Engineer: A tryptophan sits among the helices of this site, on an HD domain-containing protein from Actinomycetes. Our binder is a nanobody, and both chains are numbered sequentially.

Target: MGELVVWAREAAEQMLADALPVRWRHVQAVAEKAGTVAGLVPDGDAELLIAAAWLHDIGYAADLAVTGLHALDGGRWLRDVGQSMRLASLVAHHSCATFEAAERGLAEVLNSEFEQEESITADALWYSDMTTGPDGRSMDVQARLAEVDQRYGPDHLVTRFWVRARPTLFAAIARVEAVRQPM

Starting nanobody: QVQLVESGGGLVQAGGSLRLSCAASGRIFSISDMGWFRQAPGKEREFVAAIELIRGNTYYADSVKGRFTISRDNAKNTVYLQMNSLKPEDTAVYYCAADLSRFGYIDDPDAVDYWGQGTQVTVSS

Folding the sequences together gives this model.
Amino acid sequence: MGELVVWAREAAEQMLADALPVRWRHVQAVAEKAGTVAGLVPDGDAELLIAAAWLHDIGYAADLAVTGLHALDGGRWLRDVGQSMRLASLVAHHSCATFEAAERGLAEVLNSEFEQEESITADALWYSDMTTGPDGRSMDVQARLAEVDQRYGPDHLVTRFWVRARPTLFAAIARVEAVRQPM
Amino acid sequence: QVQLVESGGGLVQAGGSLRLSCAASGRIFSISDMGWFRQAPGKEREFVAAIELIRGNTYYADSVKGRFTISRDNAKNTVYLQMNSLKPEDTAVYYCAADLSRFGYIDDPDAVDYWGQGTQVTVSS
């Protein structure tokens, strides 16, 4: 386990494990899944991917929460403690954070401070996060949303994030799945 | 950190009404929704109602639609559950919850980041 991943795991544990045990369970499972797909990313990116997975929800920690948008708050903290801008940017933009930022009036700030990369590394991070439930179990997000719609009908809870982010998020998931298990 | 404090529980006769309140304090600017779950003795905690804090959209379990209304007072950081036409099967501990829809789930108590301590509602026949 590389020095960056050890640091990322310890930072996430320090900030989340006691105060936000649901987030801590989720983060551990996301980091584990990132490990299972790390072979899909370019040489040299595997450690970055796994570290970003450990850190992606760190902005929920009370000491780091400034704007209330956890992706931006986490990215800013990583920049401020001297981590690479690429790591900070992967965290700041994880799982279509731009759409949540728009709902909060923070999209211009997020995009001006952190560049969103288009890469299999970013896709792998989004895949790892979005296919992992809050209890740490693997989930098919598309099947889960279809089940909720069928169970509750057209008036069920659908956040503006999910409606707007779904095509982009599922495209990233599909790209990872196509590379991981070509059939 | 967010703290949730419920109030307004009690004993009521069938057909009656109660209004529950949940006051949020702490880092409340970071939460995106609030809602209610309930747990009857020997049963799992189940979803009752939720409200999005920015858009104000509301969601209800089928068992309470038309009888319960969730609302929010933004100035007080408080959500309310107005429970009308109460039935004995509504008897439960009612728990306030925050950030219950972050993963696209509204009915999974394992997805909830913040819980209140619960308030007892008892509906007698």

Analyst: The structures are models, so every effect on binding is a prediction. Each variant is compared with the reference, the best design so far.

Engineer: What do S32N in CDR1 and E52D in CDR2 do?

Analyst: The pair ranks higher and becomes the reference. Ser32 only grazes target Arg104, whereas the longer Asn32 hydrogen-bonds to it. Shortening residue 52 shifts its contact from target Leu157 to His156. Either could be responsible.

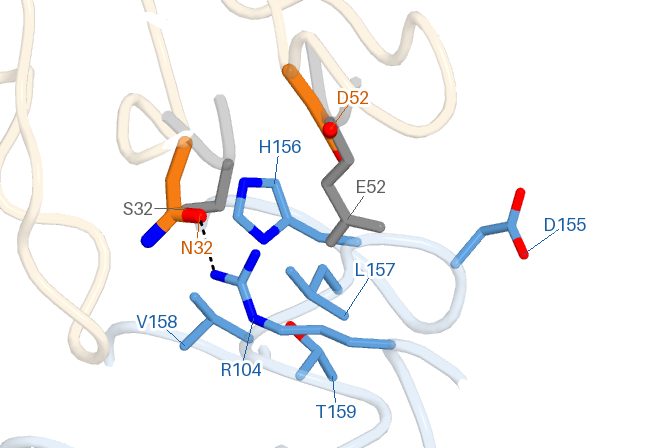
S32N and E52D near target Arg104, His156 and Leu157, with old side chains gray, new ones orange and target residues blue. The close-ups each come from a single predicted structure, whose polar contacts are dashed; the discussion ignores those that don't recur across predictions.

Engineer: And Y114H in CDR3?

Analyst: It ranks about level, so the reference stays. Tyr114 rests against target Leu20, which the smaller histidine scarcely reaches. That contact seems to matter little.

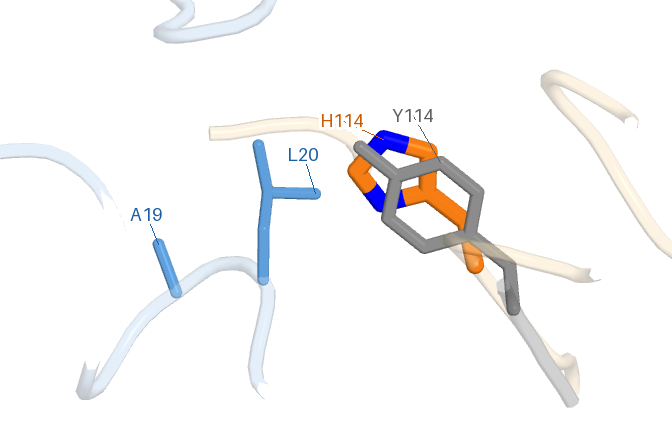
Y114H beside target Ala19 and Leu20.

Engineer: How about L100N with S101T, both in CDR3?

Analyst: This variant ranks lower and is dropped. Asn100 keeps the backbone hydrogen bond to target Tyr60 and adds bonds to Arg23 and Arg104, but loses leucine's contact with Leu20. Residue 101 stays marginal. Polar bonds may not repay the lost hydrophobic packing.

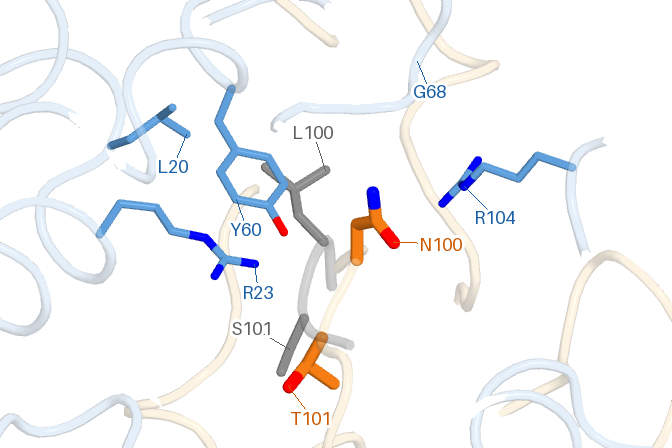
L100N and S101T near target Leu20, Arg23, Tyr60 and Arg104.

Engineer: What about Y105I and D113S in CDR3?

Analyst: They rank far lower and are discarded. Tyr105 lies against target Pro134 and hydrogen-bonds to Arg144, while Asp113 forms a salt bridge with target Arg23. The variant has no reliable pose, perhaps because it gives up both the ring and the charge.

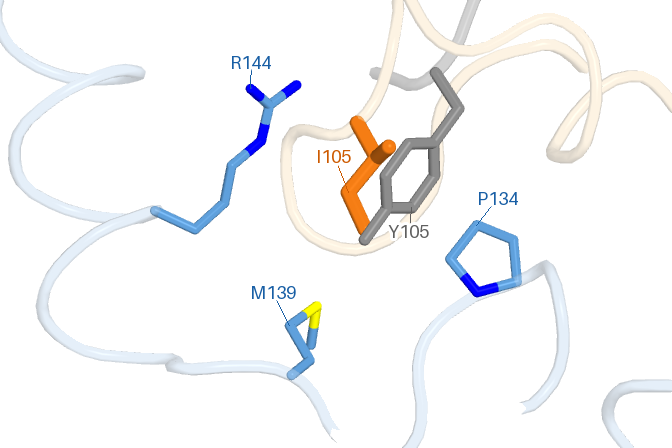
Y105I near target Pro134, Met139 and Arg144.

Engineer: Suppose we combine D33E in CDR1 with L100Y.

Analyst: The ranking is lower, so neither is kept. In the reference, Asp33 hydrogen-bonds to target His156, and Leu100 nestles against target Leu20 and Tyr60. Larger replacements might fit poorly, but the pose is too uncertain to tell.

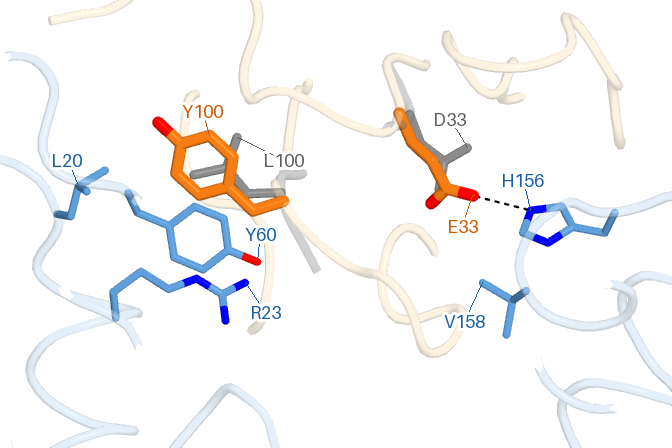
D33E and L100Y near target Leu20, Tyr60 and His156.

Engineer: S30H in CDR1 with F103L in CDR3?

Analyst: That ranks higher, and both carry forward. His30 reaches target Tyr60 and Ala65, where serine hardly engages. Like phenylalanine, Leu103 fills the pocket of target Met130, Arg144 and Trp162, but it trades Leu145 for Met139 and adds a backbone hydrogen bond to Arg144. A smaller, flexible hydrophobe may seat better, though His30 could explain the gain.

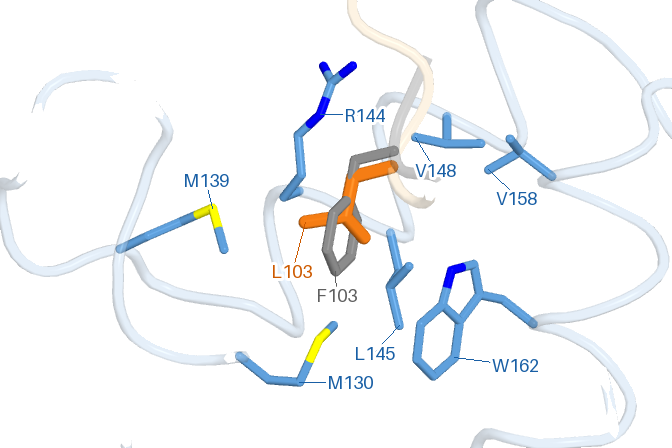
F103L among target Met130, Met139, Arg144 and Trp162.

Engineer: What does F29L do in CDR1?

Analyst: It ranks higher on its own and joins the reference. Phe29 leans on target Val66, while leucine merely brushes Ala65, Val66 and Gly68. The contacts don't explain the improvement.

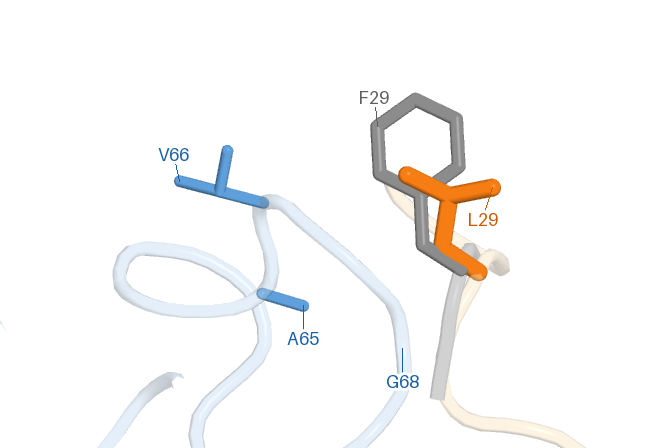
F29L beside target Ala65, Val66 and Gly68.

Engineer: And R102S with D107L in CDR3?

Analyst: Far lower, so the reference stands. Arg102 reaches among target His70, Ser95 and Phe161 and forms a salt bridge with Glu100. Serine retains only the Glu100 contact, as a hydrogen bond. Leu107 loses aspartate's salt bridge to target Arg151 and hydrogen bond to Tyr152. Either lost charge pair could be costly.

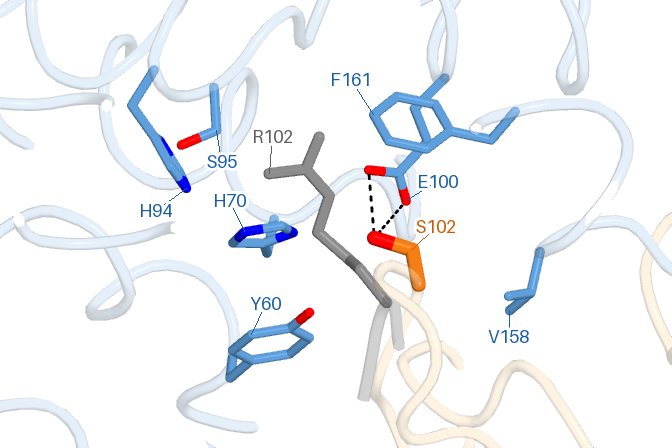
R102S near target His70, Ser95, Glu100 and Phe161.

Engineer: How does L29P fare with N57S in CDR2?

Analyst: The variant ranks higher and takes over as the reference. Pro29 settles against target Ala65, firming up leucine's glancing contact, and may stiffen CDR1. Ser57 still touches target Asp155 but loses asparagine's hydrogen bond to its backbone, so that bond appears dispensable.

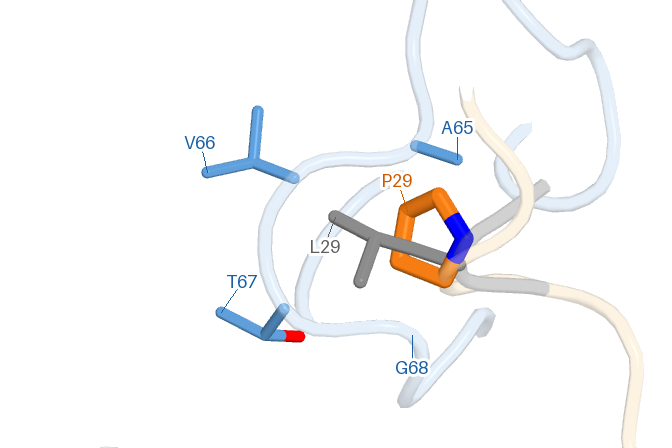
L29P beside target Ala65, Val66, Thr67 and Gly68.

Engineer: What of R55T in CDR2 with D113S?

Analyst: Together they rank far lower and are set aside. Despite the nearby positive charge of target Arg160, Arg55 lies along it and Leu157 and hydrogen-bonds to Asp155's backbone. Threonine probably lacks that reach, and Ser113 cannot form the salt bridge. No dependable pose emerges.

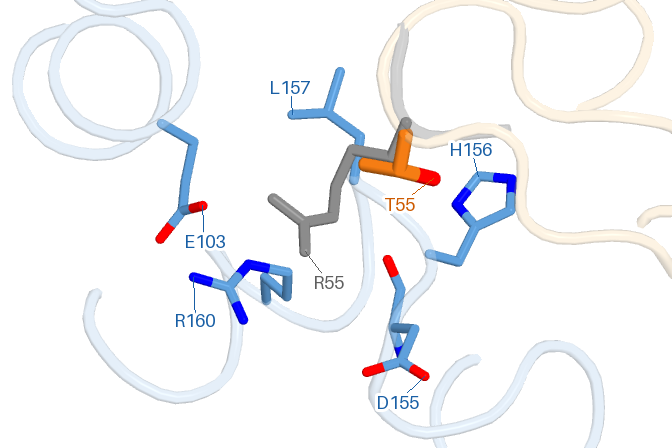
R55T near target Asp155, Leu157 and Arg160, with the variant laid onto the earlier design's pose.

Engineer: And Y59N in CDR2 with L103Y?

Analyst: These rank far lower, and neither stays. Residue 59 leaves target Tyr152 for His156. Tyr103 keeps only target Trp162, losing Met130, Met139 and the Arg144 backbone bond. Since phenylalanine fits this pocket, the added hydroxyl may be unwelcome, though Asn59 could share the blame.

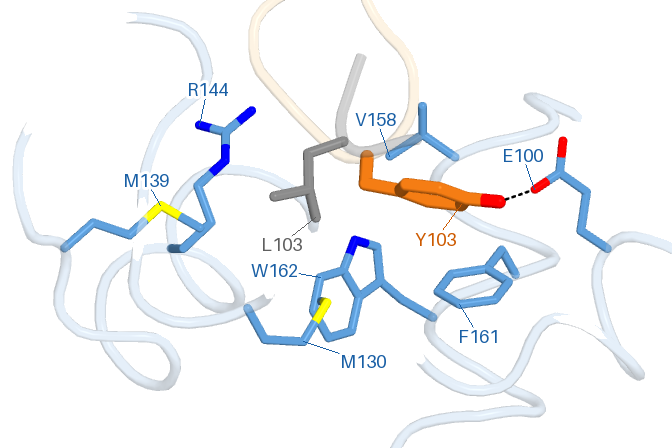
L103Y near target Met130, Met139, Arg144 and Trp162.

Engineer: What happens when Y105I accompanies D107Q?

Analyst: The design ranks far lower and is rejected. Ile105 moves from target Pro134 and Arg144 to Glu147. Neutral Gln107 loses the Arg151 salt bridge and Tyr152 hydrogen bond. Binder Gly104 also loses its backbone bonds to target Arg144 and Tyr152, suggesting this stretch is unseated.

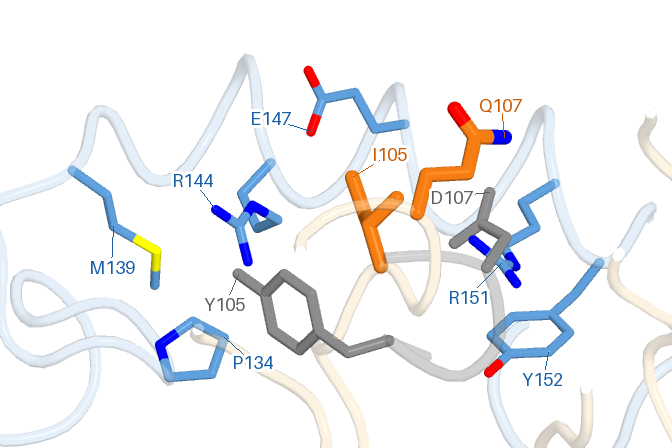
Y105I and D107Q near target Pro134, Arg144, Glu147, Arg151 and Tyr152.

Engineer: Consider D52F with A111F in CDR3.

Analyst: They rank lower, leaving the reference unchanged. Phe52 gains target Tyr152 but loses aspartate's hydrogen bond to the Leu157 backbone. Phe111 adds target Asp135 to alanine's Pro134 contact. Binder Arg55 and Ser57 both let go of target Asp155, so the bulk may displace CDR2.

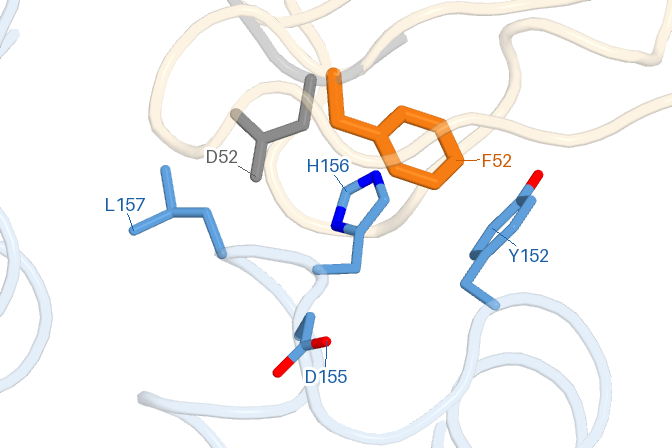
D52F near target Tyr152, Asp155, His156 and Leu157.

Engineer: How about I54L and Y59M in CDR2?

Analyst: This pair ranks higher and is adopted. Leu54 keeps isoleucine's contact with target Leu157. Met59 retains target Tyr152 and adds Arg151, while binder Ile106 gains packing and a backbone bond with Tyr152. Flexible methionine may let the loops settle together, but its effect isn't isolated.

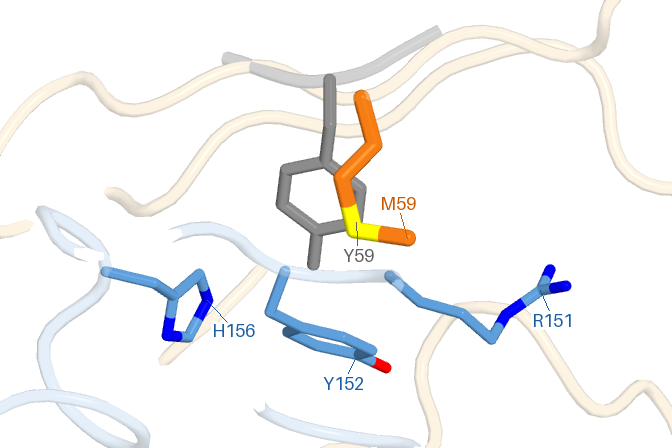
Y59M beside target Arg151, Tyr152 and His156.

Engineer: And D52E with G104R in CDR3?

Analyst: That variant ranks far lower and isn't retained. Glu52 gains a salt bridge with target Arg160 but leaves His156. Arg104 in the binder abandons glycine's backbone bonds to target Arg144 and Tyr152, reaching His26 and Pro134 close to the positive Arg23. Crowding and repulsion plausibly outweigh the new bridge.

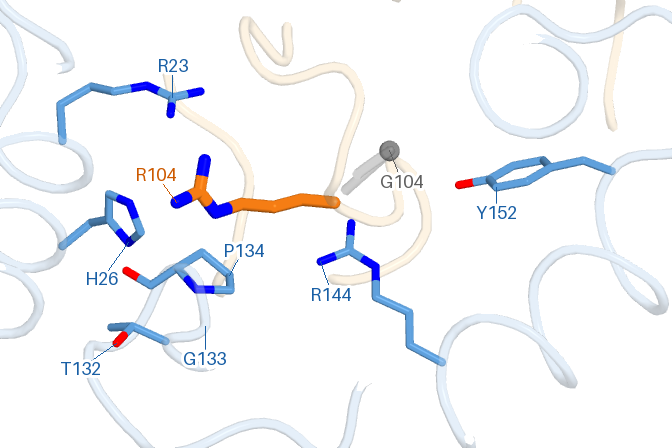
G104R near target Arg23, His26, Pro134, Arg144 and Tyr152.

Engineer: What about Y105R with D113S?

Analyst: It ranks far lower, and the reference holds. Arg105 keeps target Pro134 but loses Arg144 and the backbone bond to Tyr152, and it brings positive charge near Arg151. Ser113 makes no lasting contact in place of the Arg23 salt bridge. Both mutations seem ill suited to this arginine-rich surface.

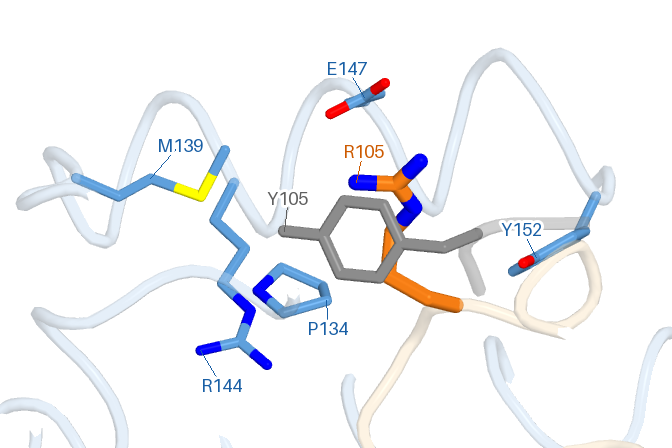
Y105R near target Pro134, Arg144, Glu147 and Tyr152.

Engineer: Which design is best overall?

Analyst: The one carrying F29P, S30H, S32N, E52D, I54L, N57S, Y59M and F103L. It ranks far higher than the start, with a confidently predicted interface.

Its sequence: QVQLVESGGGLVQAGGSLRLSCAASGRIPHINDMGWFRQAPGKEREFVAAIDLLRGSTMYADSVKGRFTISRDNAKNTVYLQMNSLKPEDTAVYYCAADLSRLGYIDDPDAVDYWGQGTQVTVSS

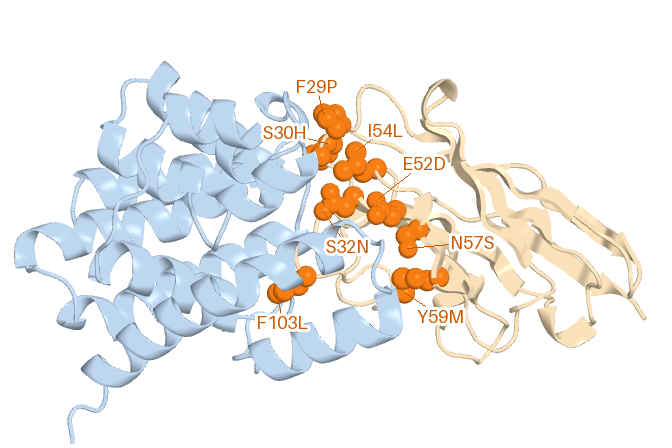
The final complex, with the target pale blue, the binder pale orange and side chains that differ from the start as orange spheres.

Engineer: So what does this target want from a binder?

Analyst: The predictions favor a CDR3 that matches the site's charges and fills its pocket. Binder Arg102 pairs with target Glu100, while binder Asp107 and Asp113 pair with target Arg151 and Arg23. Leucines suit position 100, against target Leu20 and Tyr60, and position 103, beside target Met130 and Trp162. Binder Gly104 and Tyr105 hold the backbone close to target Tyr152.

Around that core, the models favor proline at 29, histidine at 30, asparagine at 32 and short acids at 33 and 52. In CDR2, long Arg55 and flexible Met59 reach the target's Arg151 to Arg160 stretch.

They argue against neutralizing those charge pairs, placing arginine at 104 or 105, and using tyrosine at 100 or 103 or phenylalanine at 52. Most of this evidence comes from paired mutations, so individual preferences remain inferences.